# Reshaping a nanobody against a bacterial RNA methyltransferase

The target is a bacterial RNA methyltransferase, or possibly one domain of it. The site combines strand residues with neighboring loops, and the binder is a 125-residue nanobody.

Target sequence: MAYDKKIAEQIREVLPPTTHIEERKMFGGIAFLLDGKMSVGVLNDVLVARVAPEDAEKLLSTKGVRPMDFTGRPMKGFLYVEQEAISTKAALKKWVDRSLSYTKSLPQKKKKR

Starting nanobody: QVQLQESGGGLVQAGGSLRLSCAASGRIDDDYALGWFRKAPGKEREFVAAIIEFYDYIYYADSVKGRFAFSRDNAKNTVYLQMNSLKPEDTAVYYCVAIPLRNANFDRPNDGAYWGQGTQVTVSS

Backbone model:
Amino acid sequence: MAYDKKIAEQIREVLPPTTHIEERKMFGGIAFLLDGKMSVGVLNDVLVARVAPEDAEKLLSTKGVRPMDFTGRPMKGFLYVEQEAISTKAALKKWVDRSLSYTKSLPQKKKKR
Amino acid sequence: QVQLQESGGGLVQAGGSLRLSCAASGRIDDDYALGWFRKAPGKEREFVAAIIEFYDYIYYADSVKGRFAFSRDNAKNTVYLQMNSLKPEDTAVYYCVAIPLRNANFDRPNDGAYWGQGTQVTVSS
């Protein structure tokens, strides 16, 4: 496992109680899926946040936020969020809620186990 | 071992369409992206399109954006490349590729990548 399990536990603590979230391991990390769609995750020691592409440009001006571009090409709407930007429970919850809200707006995807 | 088999290539007039298919015969887990590269005579192999299944994210090369569409059929373990508005410059051997996401580089896939045999696409003027 190559992800910070403490961040993953902190995500679980701030998830809405009535929202069904599936967890799935990915290469080097773990993802939290809403209706089969990736919403937030942990890769190494950073949060991966899926957000609306139009919001991503604004959010990139935040200290500790950078584009997810591990393939050599940027992924629009996906951000890495450093620990300094999620150092409080309130800050983490804000990121998680933003991502869940966006993911909820996306077309439904067939369930996958 | 993963084996990839392309189909759907052929001869088509400029402005026409073709649909390429790539069937995977082995297990491709979430640690790979599936994509297409092409090799034209006298040119280096170039990236065309790829999907990262886990993120539902599709990349396209600028030269094909808006003309080519990547899709998949999870039930058949198959990906497709719908090629529209074809130009003579699209003439190439098209390869299906499984690219490991660990240390990924979509312009120069590493030694862990699996490559299909290729299918010829020829676009006549």
């Amino acid at each position: 496992m190559a992800y910070d399990k403490k961040i993953a536990e902190q995500i679980r603590e701030v998830l809405p109680p009535t929202t069904h979230i599936e967890e799935r391991k990915m290469f080097g990390g773990i993802a939290f899926l809403l209706d089969g769609k990736m919403s937030v995750g942990v890769l190494n020691d950073v949060l991966v946040a899926r957000v609306a592409p139009e919001d991503a440009e604004k959010l990139l001006s935040t200290k500790g936020v950078r584009p997810m571009d591990f393939t050599g090409r940027p992924m629009k709407g996906f951000l890495y969020v450093e620990q300094e930007a999620i150092s409080t429970k309130a800050a983490l919850k804000k990121w998680v809620d933003r991502s869940l809200s966006y993911t909820k707006s996306l077309p439904q995807k067939k369930k996958k186990r | 071992q993963v084996q990839l088999q392309e189909s759907g290539g052929g001869l088509v007039q400029a402005g026409g369409s073709l649909r390429l298919s790539c069937a995977a015969s082995g297990r491709i887990d979430d640690d790979y992206a599936l994509g297409w590269f092409r090799k034209a005579p006298g040119k280096e192999r170039e990236f065309v399109a790829a999907i990262i299944e886990f993120y539902d994210y599709i990349y396209y090369a600028d030269s094909v954006k808006g003309r080519f569409a990547f899709s998949r059929d999870n039930a058949k373990n198959t990906v497709y490349l719908q090629m529209n508005s074809l130009k003579p410059e699209d003439t190439a051997v098209y390869y299906c590729v499984a690219i490991p996401l660990r240390n990924a580089n979509f312009d120069r896939p590493n030694d862990g990548a699996y490559w299909g045999q290729g299918t010829q696409v020829t676009v006549s003027s």

Numbering runs sequentially along each chain, without an antibody numbering scheme. The target's strands contribute R24, M26, A31, M38, R50 and F78, while its loops supply F27, M68, the stretch from F70 to K76, and K109.

Every structure and binding effect here is inferred by computation, not observed. Each candidate carries swaps in the nanobody and is compared with the incumbent, the best design so far.

## F to N at position 54, Y to H at position 55

The calculation strongly disfavors this candidate. In the incumbent's CDR2, F54 lies against target M26 and A31, and Y55 sits among target M38, M68, F70, M75 and F78. The variant cannot be placed reliably. Smaller, more polar side chains probably suit this greasy surface poorly, and the starting design stays.

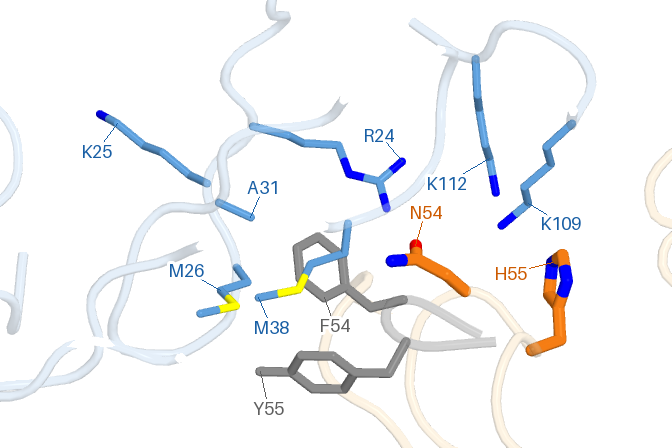
F to N at 54 and Y to H at 55, overlaid on the earlier pose near target M26, A31 and M38, with old side chains gray, new ones orange and target residues blue. The close-ups each come from a single predicted structure, whose polar contacts are dashed; the text counts only contacts that most of the models share.

## L to Q at position 101, F to Q at position 106

These CDR3 swaps are predicted to be very harmful. Binder L101 touches target F27 and F70, while F106 rests against target T71 and R73 and shares a backbone hydrogen bond with T71. No dependable pose emerges with the glutamines, plausibly because amides replace nonpolar contact surface.

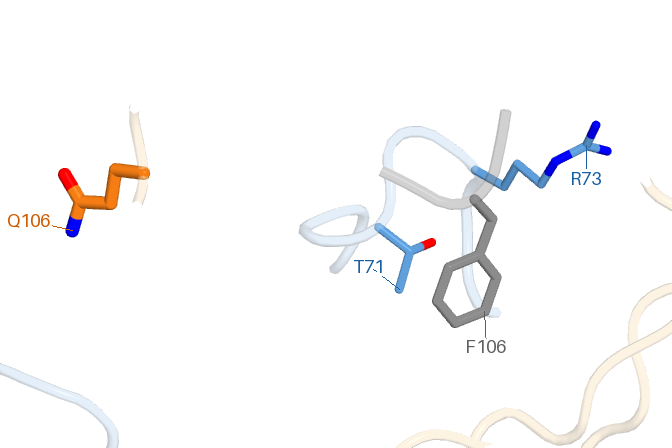
F to Q at 106, overlaid on the earlier pose beside target T71 and R73.

## D to K at position 56, Y to D at position 57

The prediction is a severely destabilized complex. In CDR2, D56 forms a salt bridge with target K109, and Y57 contacts target M75, K76 and F78 and hydrogen-bonds to the K76 backbone. The new pose is uncertain, but either the charge reversal or the missing ring could be responsible.

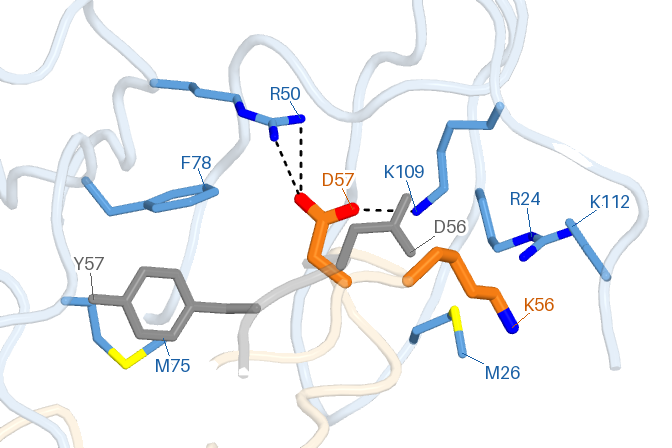
D to K at 56 and Y to D at 57, with target R50, M75, F78 and K109.

## Y to F at position 55, R to K at position 102

This candidate is favored by the calculation and becomes the incumbent. Binder F55 keeps the tyrosine's partners and also reaches target M26 and F27. In CDR3, R102 only grazes target F27, and K102 has no persistent contact. Shedding a hydroxyl among methionines and phenylalanines is the likelier explanation, although the swaps are not tested separately.

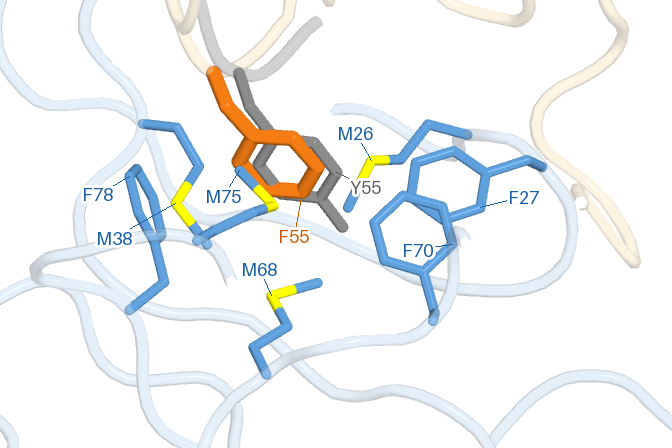
Y to F at 55 amid target M26, F27, M38, M68, F70, M75 and F78.

## F to Y at position 54, Y to L at position 57

Both swaps fall in CDR2, and the pair is strongly disfavored by the calculation. The incumbent's F54 touches target R24, M26 and A31, and its Y57 hydrogen-bonds to the target K76 backbone. The variant has no trustworthy placement. Leucine cannot make that side-chain bond, and a hydroxyl at 54 may crowd its neighbors.

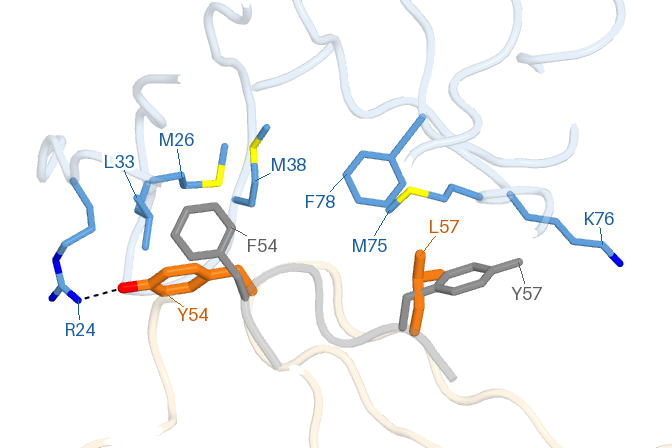
F to Y at 54 and Y to L at 57, with target R24, M26, M75, K76 and F78.

## A to V at position 104, F to L at position 106

These CDR3 swaps are predicted to stabilize the complex, and both carry forward. Binder V104 meets target F70 and T71, as alanine does. L106 preserves the contacts with target T71 and R73, including the backbone hydrogen bond. Nearby, binder I52 moves from target F70 to T71, and binder Y59 gains target P74. With the swapped residues keeping their partners, a snugger fit is a reasonable guess.

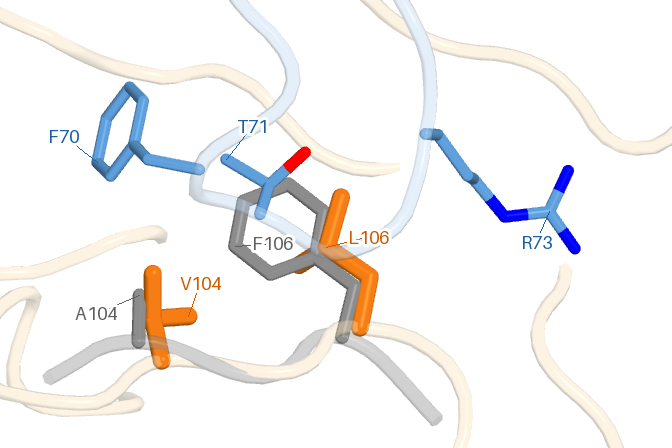
A to V at 104 and F to L at 106 beside target F70, T71 and R73.

## I to P at position 28, F to N at position 54

The calculation disfavors this pair. Position 28, in CDR1, has no steady contact either way. Binder F54 spans target M26, A31 and M38, whereas N54 reaches only M26. The salt bridge from binder D30 to target R24 also goes, as does the contact of binder L101 with target F70. Reduced nonpolar coverage probably matters, though proline could also distort CDR1.

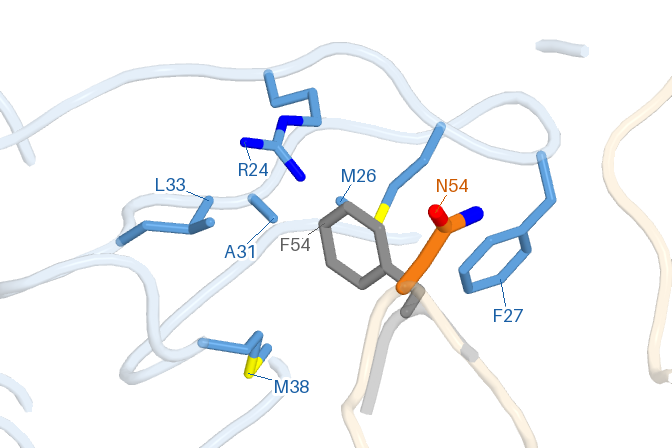
F to N at 54, with target R24, M26, A31 and M38.

## F to L at position 54, F to I at position 55

A large destabilization is predicted. The incumbent's adjacent CDR2 rings cover the target patch running from M26 and A31 through M38 to F78, and their replacements yield no reliable pose. Both new residues are hydrophobic, which suggests that ring size or shape matters too.

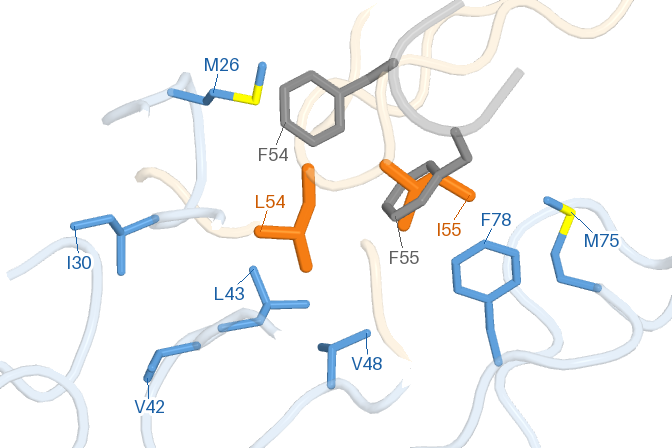
F to L at 54 and F to I at 55, with target M26, V48, M75 and F78.

## Y to E at position 57, L to Y at position 101

The calculation comes down heavily against this candidate. It removes the CDR2 ring that lies along target M75, K76 and F78, and enlarges the CDR3 residue touching target F27 and F70. No convincing pose is found. Glutamate probably substitutes poorly for the ring, even near a lysine, and the tyrosine's effect cannot be separated.

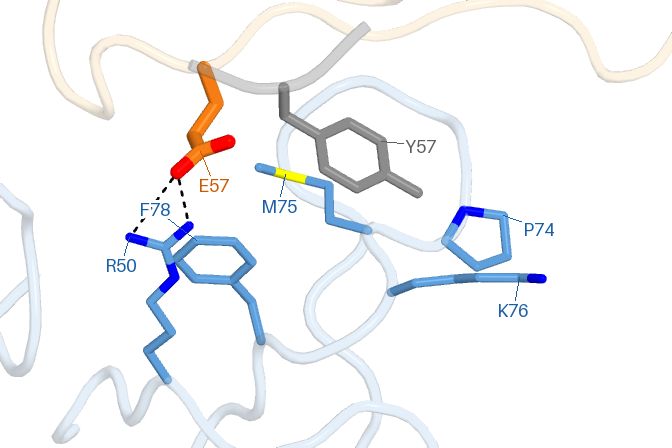
Y to E at 57, with target R50, M75, K76 and F78.

## F to I at position 55, N to P at position 105

This pairing is predicted to be very harmful. Binder F55 fills the target's methionine and phenylalanine cluster, while N105 in CDR3 just brushes target T71. The variant's placement is unresolved. Isoleucine at 55 again accompanies a large loss, but proline may independently constrain the loop.

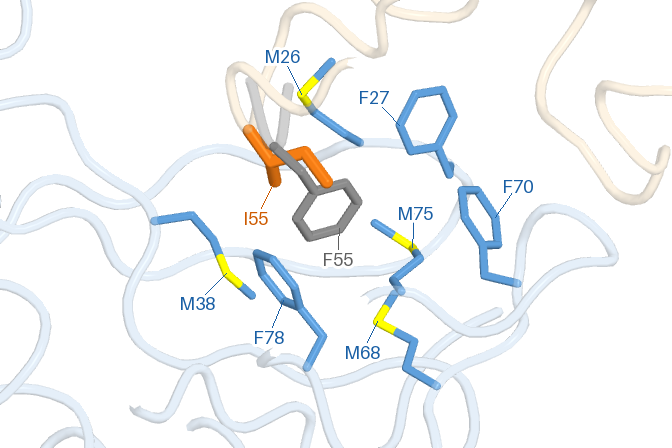
F to I at 55 among target M26, F27, M38, M68, F70, M75 and F78.

## Y to W at position 59, N to T at position 105

The candidate is strongly disfavored by the calculation. In CDR2, Y59 lies along target T71, R73, P74 and M75, hydrogen-bonding to T71 and the R73 backbone. W59 retains only the R73 and M75 contacts, without either bond, and T105 loses a faint touch on T71. The pose shifts, separating binder F55 from target F70 and binder L106 from target R73. Tryptophan seems unable to reproduce tyrosine's bonding geometry.

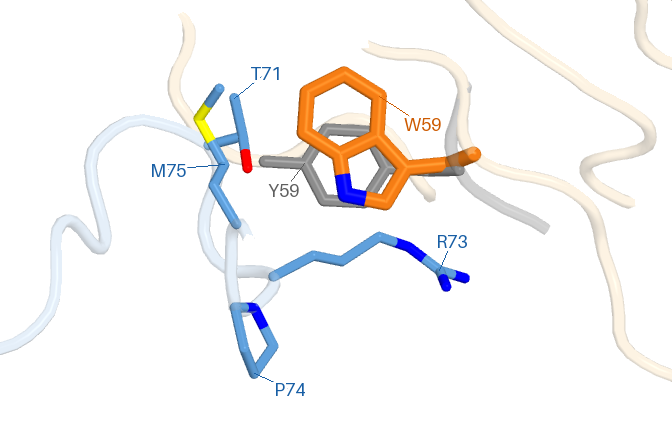
Y to W at 59 beside target T71, R73, P74 and M75.

## F to Y at position 55, L to N at position 106

Together these are predicted to destabilize the complex greatly. In a shifted pose, binder Y55 lacks phenylalanine's contacts with target M26, F27 and F70. N106 touches target G72, giving up T71, R73 and the backbone hydrogen bond. Binder A33, I52 and Y59 pick up target F70 without rescuing the result. The starting design accommodates Y55, so suspicion falls more on N106.

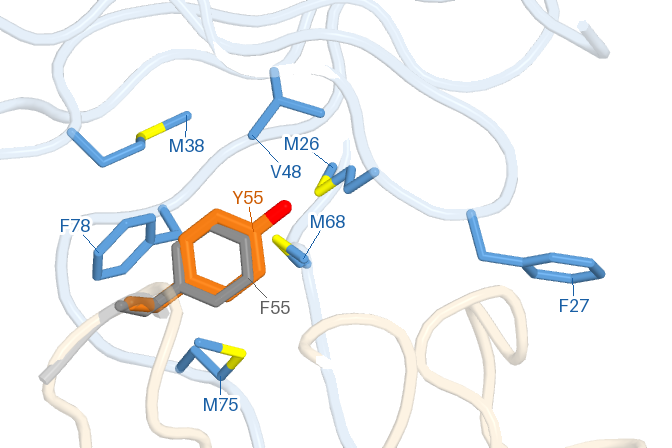
F to Y at 55, with target M26, F27, M38, M68, M75 and F78.

## F to A at position 55, D to S at position 56

The predicted harm is large. Binder D56 no longer has a steady partner in the incumbent, whereas F55 reaches across the target's hydrophobic cluster. The variant cannot be positioned with confidence, most plausibly because alanine leaves that space unfilled.

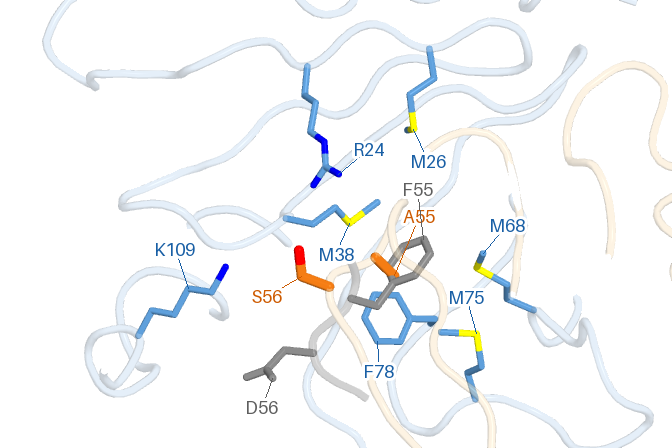
F to A at 55 and D to S at 56, with target M26, M38, M75, F78 and K109.

## D to Y at position 30, F to V at position 55

These swaps are disfavored by the calculation. In CDR1, Y30 trades the salt bridge to target R24 for a hydrogen bond and close contact with it. Binder V55 keeps target M38, M75 and F78 but loses M26, F27, M68 and F70. The pose moves, and binder L101 leaves target F27. Valine appears too small, although the contacts do not explain why this candidate suffers less than those with isoleucine.

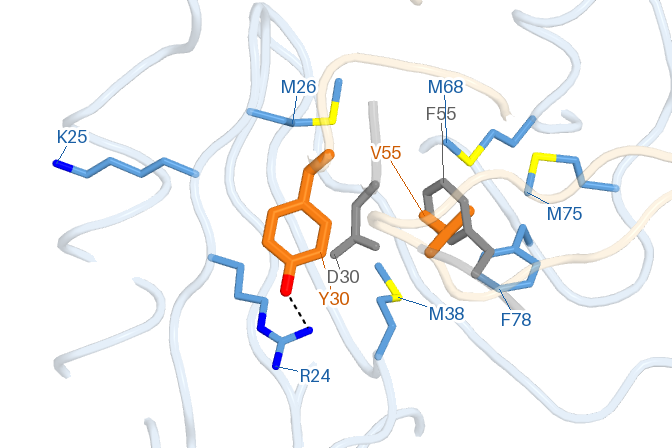
D to Y at 30 and F to V at 55, with target R24, M38, M75 and F78.

## D to Y at position 29, L to S at position 106

This combination is predicted to be harmful. Position 29 in CDR1 stays out of steady contact, while binder S106 loses leucine's hold on target T71 and R73, backbone bond included. As the pose shifts, target F70 exchanges binder F55 for A33, I52 and I99, and the salt bridge to target R24 breaks. A nonpolar side chain at 106 may help hold the backbone in register.

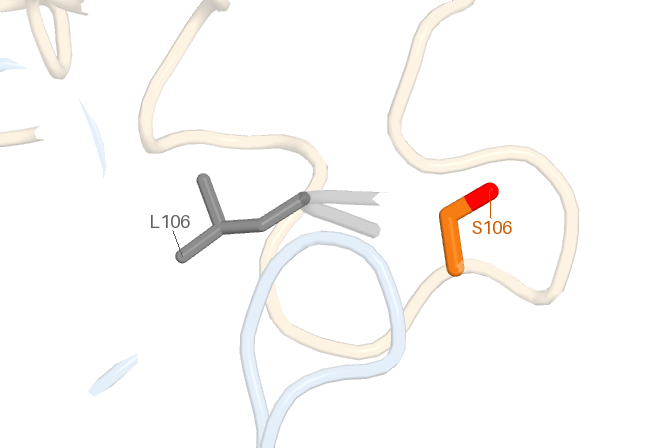
L to S at 106, with the old binder overlaid on the new pose and no target residue close enough to draw.

## I to Q at position 28, Y to F at position 57

The calculation strongly disfavors the pair. Neither residue at 28 makes a lasting contact. Binder F57 keeps target M75 but loses K76, F78 and the hydrogen bond to the K76 backbone. The nanobody shifts, and its framework F47 slides from target R73 to T71. Because the ring survives, the missing hydroxyl is the natural suspect, though an indirect effect of Q28 remains possible.

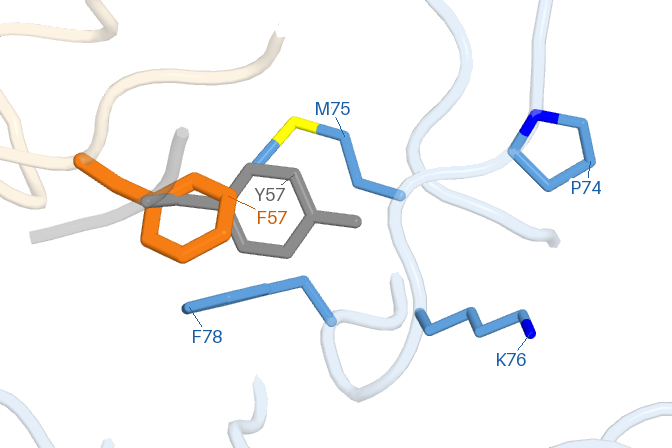
Y to F at 57 beside target P74, M75, K76 and F78.

## D to Q at position 29, Y to R at position 59

A less stable complex is predicted. Position 29 again has no steady partner. Binder R59 still hydrogen-bonds to target T71, but it loses P74, M75 and the R73 backbone bond, and puts positive charge beside R73. Binder D56 gains a salt bridge to target R50, while binder R72 nears the like-charged target K109 and Y57 loses its backbone bond. Repulsion and lost ring contacts probably outweigh the new bridge.

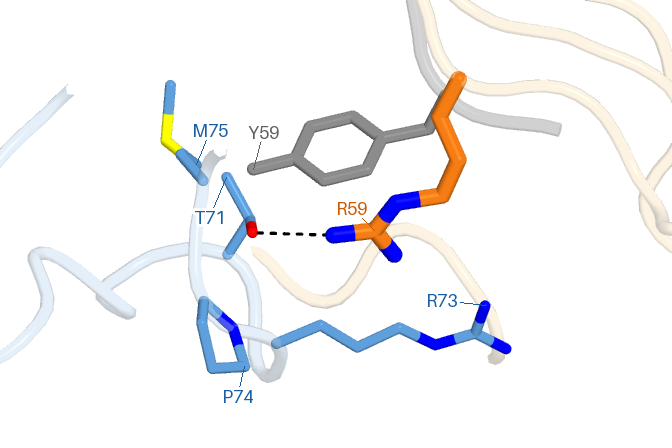
Y to R at 59, with target T71, R73, P74 and M75.

## N to Q at position 105, L to Y at position 106

These CDR3 swaps are predicted to be severely harmful. Both positions leave target T71 as the pose changes: binder Q105 meets target Y80, and Y106 only skims target N44 and D45. The backbone hydrogen bond disappears, and binder F55 loses target F27. Phenylalanine fits at 106 in the starting design, so ring size alone is an unlikely cause; the hydroxyl or Q105 may be responsible.

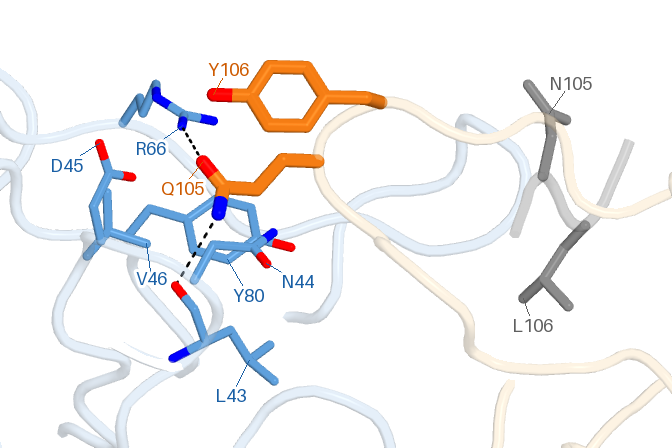
N to Q at 105 and L to Y at 106, with the old binder overlaid on the new pose near target N44, D45 and Y80.

## N to Y at position 103, D to N at position 107

This CDR3 pair is predicted to be helpful, and the candidate becomes the incumbent. Position 103 has no steady contact before or after. Binder N107 exchanges aspartate's salt bridge with target R73 for hydrogen bonds to R73 and the G72 backbone. An amide can donate as well as accept, which may suit this loop, though Y103 could contribute indirectly.

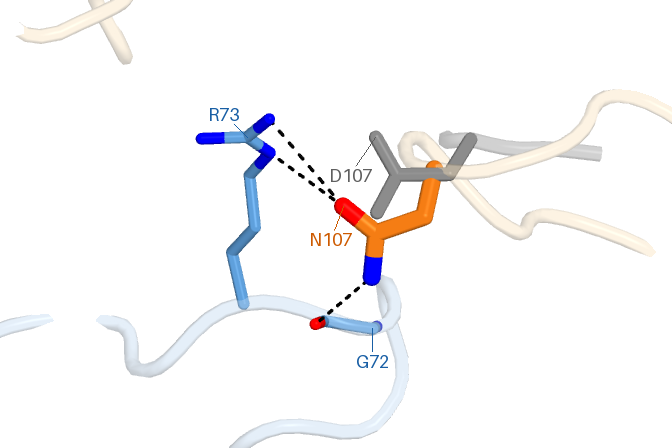
D to N at 107 beside target G72 and R73.

## The resulting nanobody

That incumbent is the best design overall. It carries F55, K102, Y103, V104, L106 and N107, has a confidently modelled interface, and is strongly favored over the start by the calculation.

Final sequence: QVQLQESGGGLVQAGGSLRLSCAASGRIDDDYALGWFRKAPGKEREFVAAIIEFFDYIYYADSVKGRFAFSRDNAKNTVYLQMNSLKPEDTAVYYCVAIPLKYVNLNRPNDGAYWGQGTQVTVSS

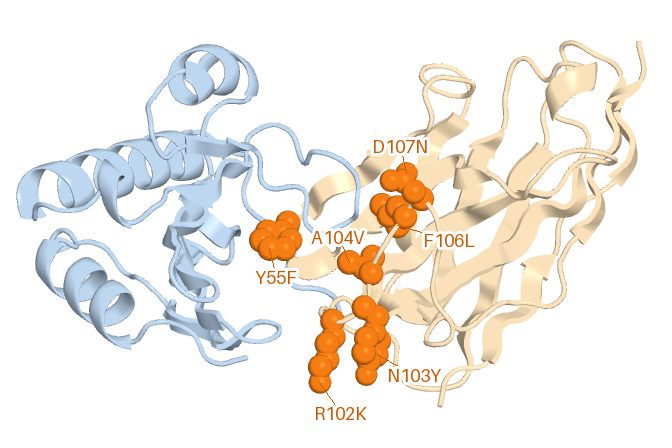
The whole final complex, with the target pale blue, the binder pale orange and side chains that differ from the start as orange spheres.

## What this target wants from a binder

The predictions favor phenylalanines at binder positions 54 and 55, covering the hydrophobic surface around target M26, M38, M75 and F78. They favor tyrosines at 57 and 59, where the rings lie along the target loop and the hydroxyls appear to anchor its backbone.

In CDR3, the preferred design has nonpolar L101, V104 and L106 against target F27, F70, T71 and R73, with the backbone at 106 bonded to T71 and a neutral amide at 107 engaging G72 and R73. At the edges, binder D30 pairs with target R24, and binder F47 rests against target R73.

The calculations argue against shrinking the rings at 54 and 55, replacing either tyrosine at 57 or 59, adding positive charge beside target R73, or putting polar groups at 106. Since every swap comes paired with another, these preferences are inferred from patterns across candidates.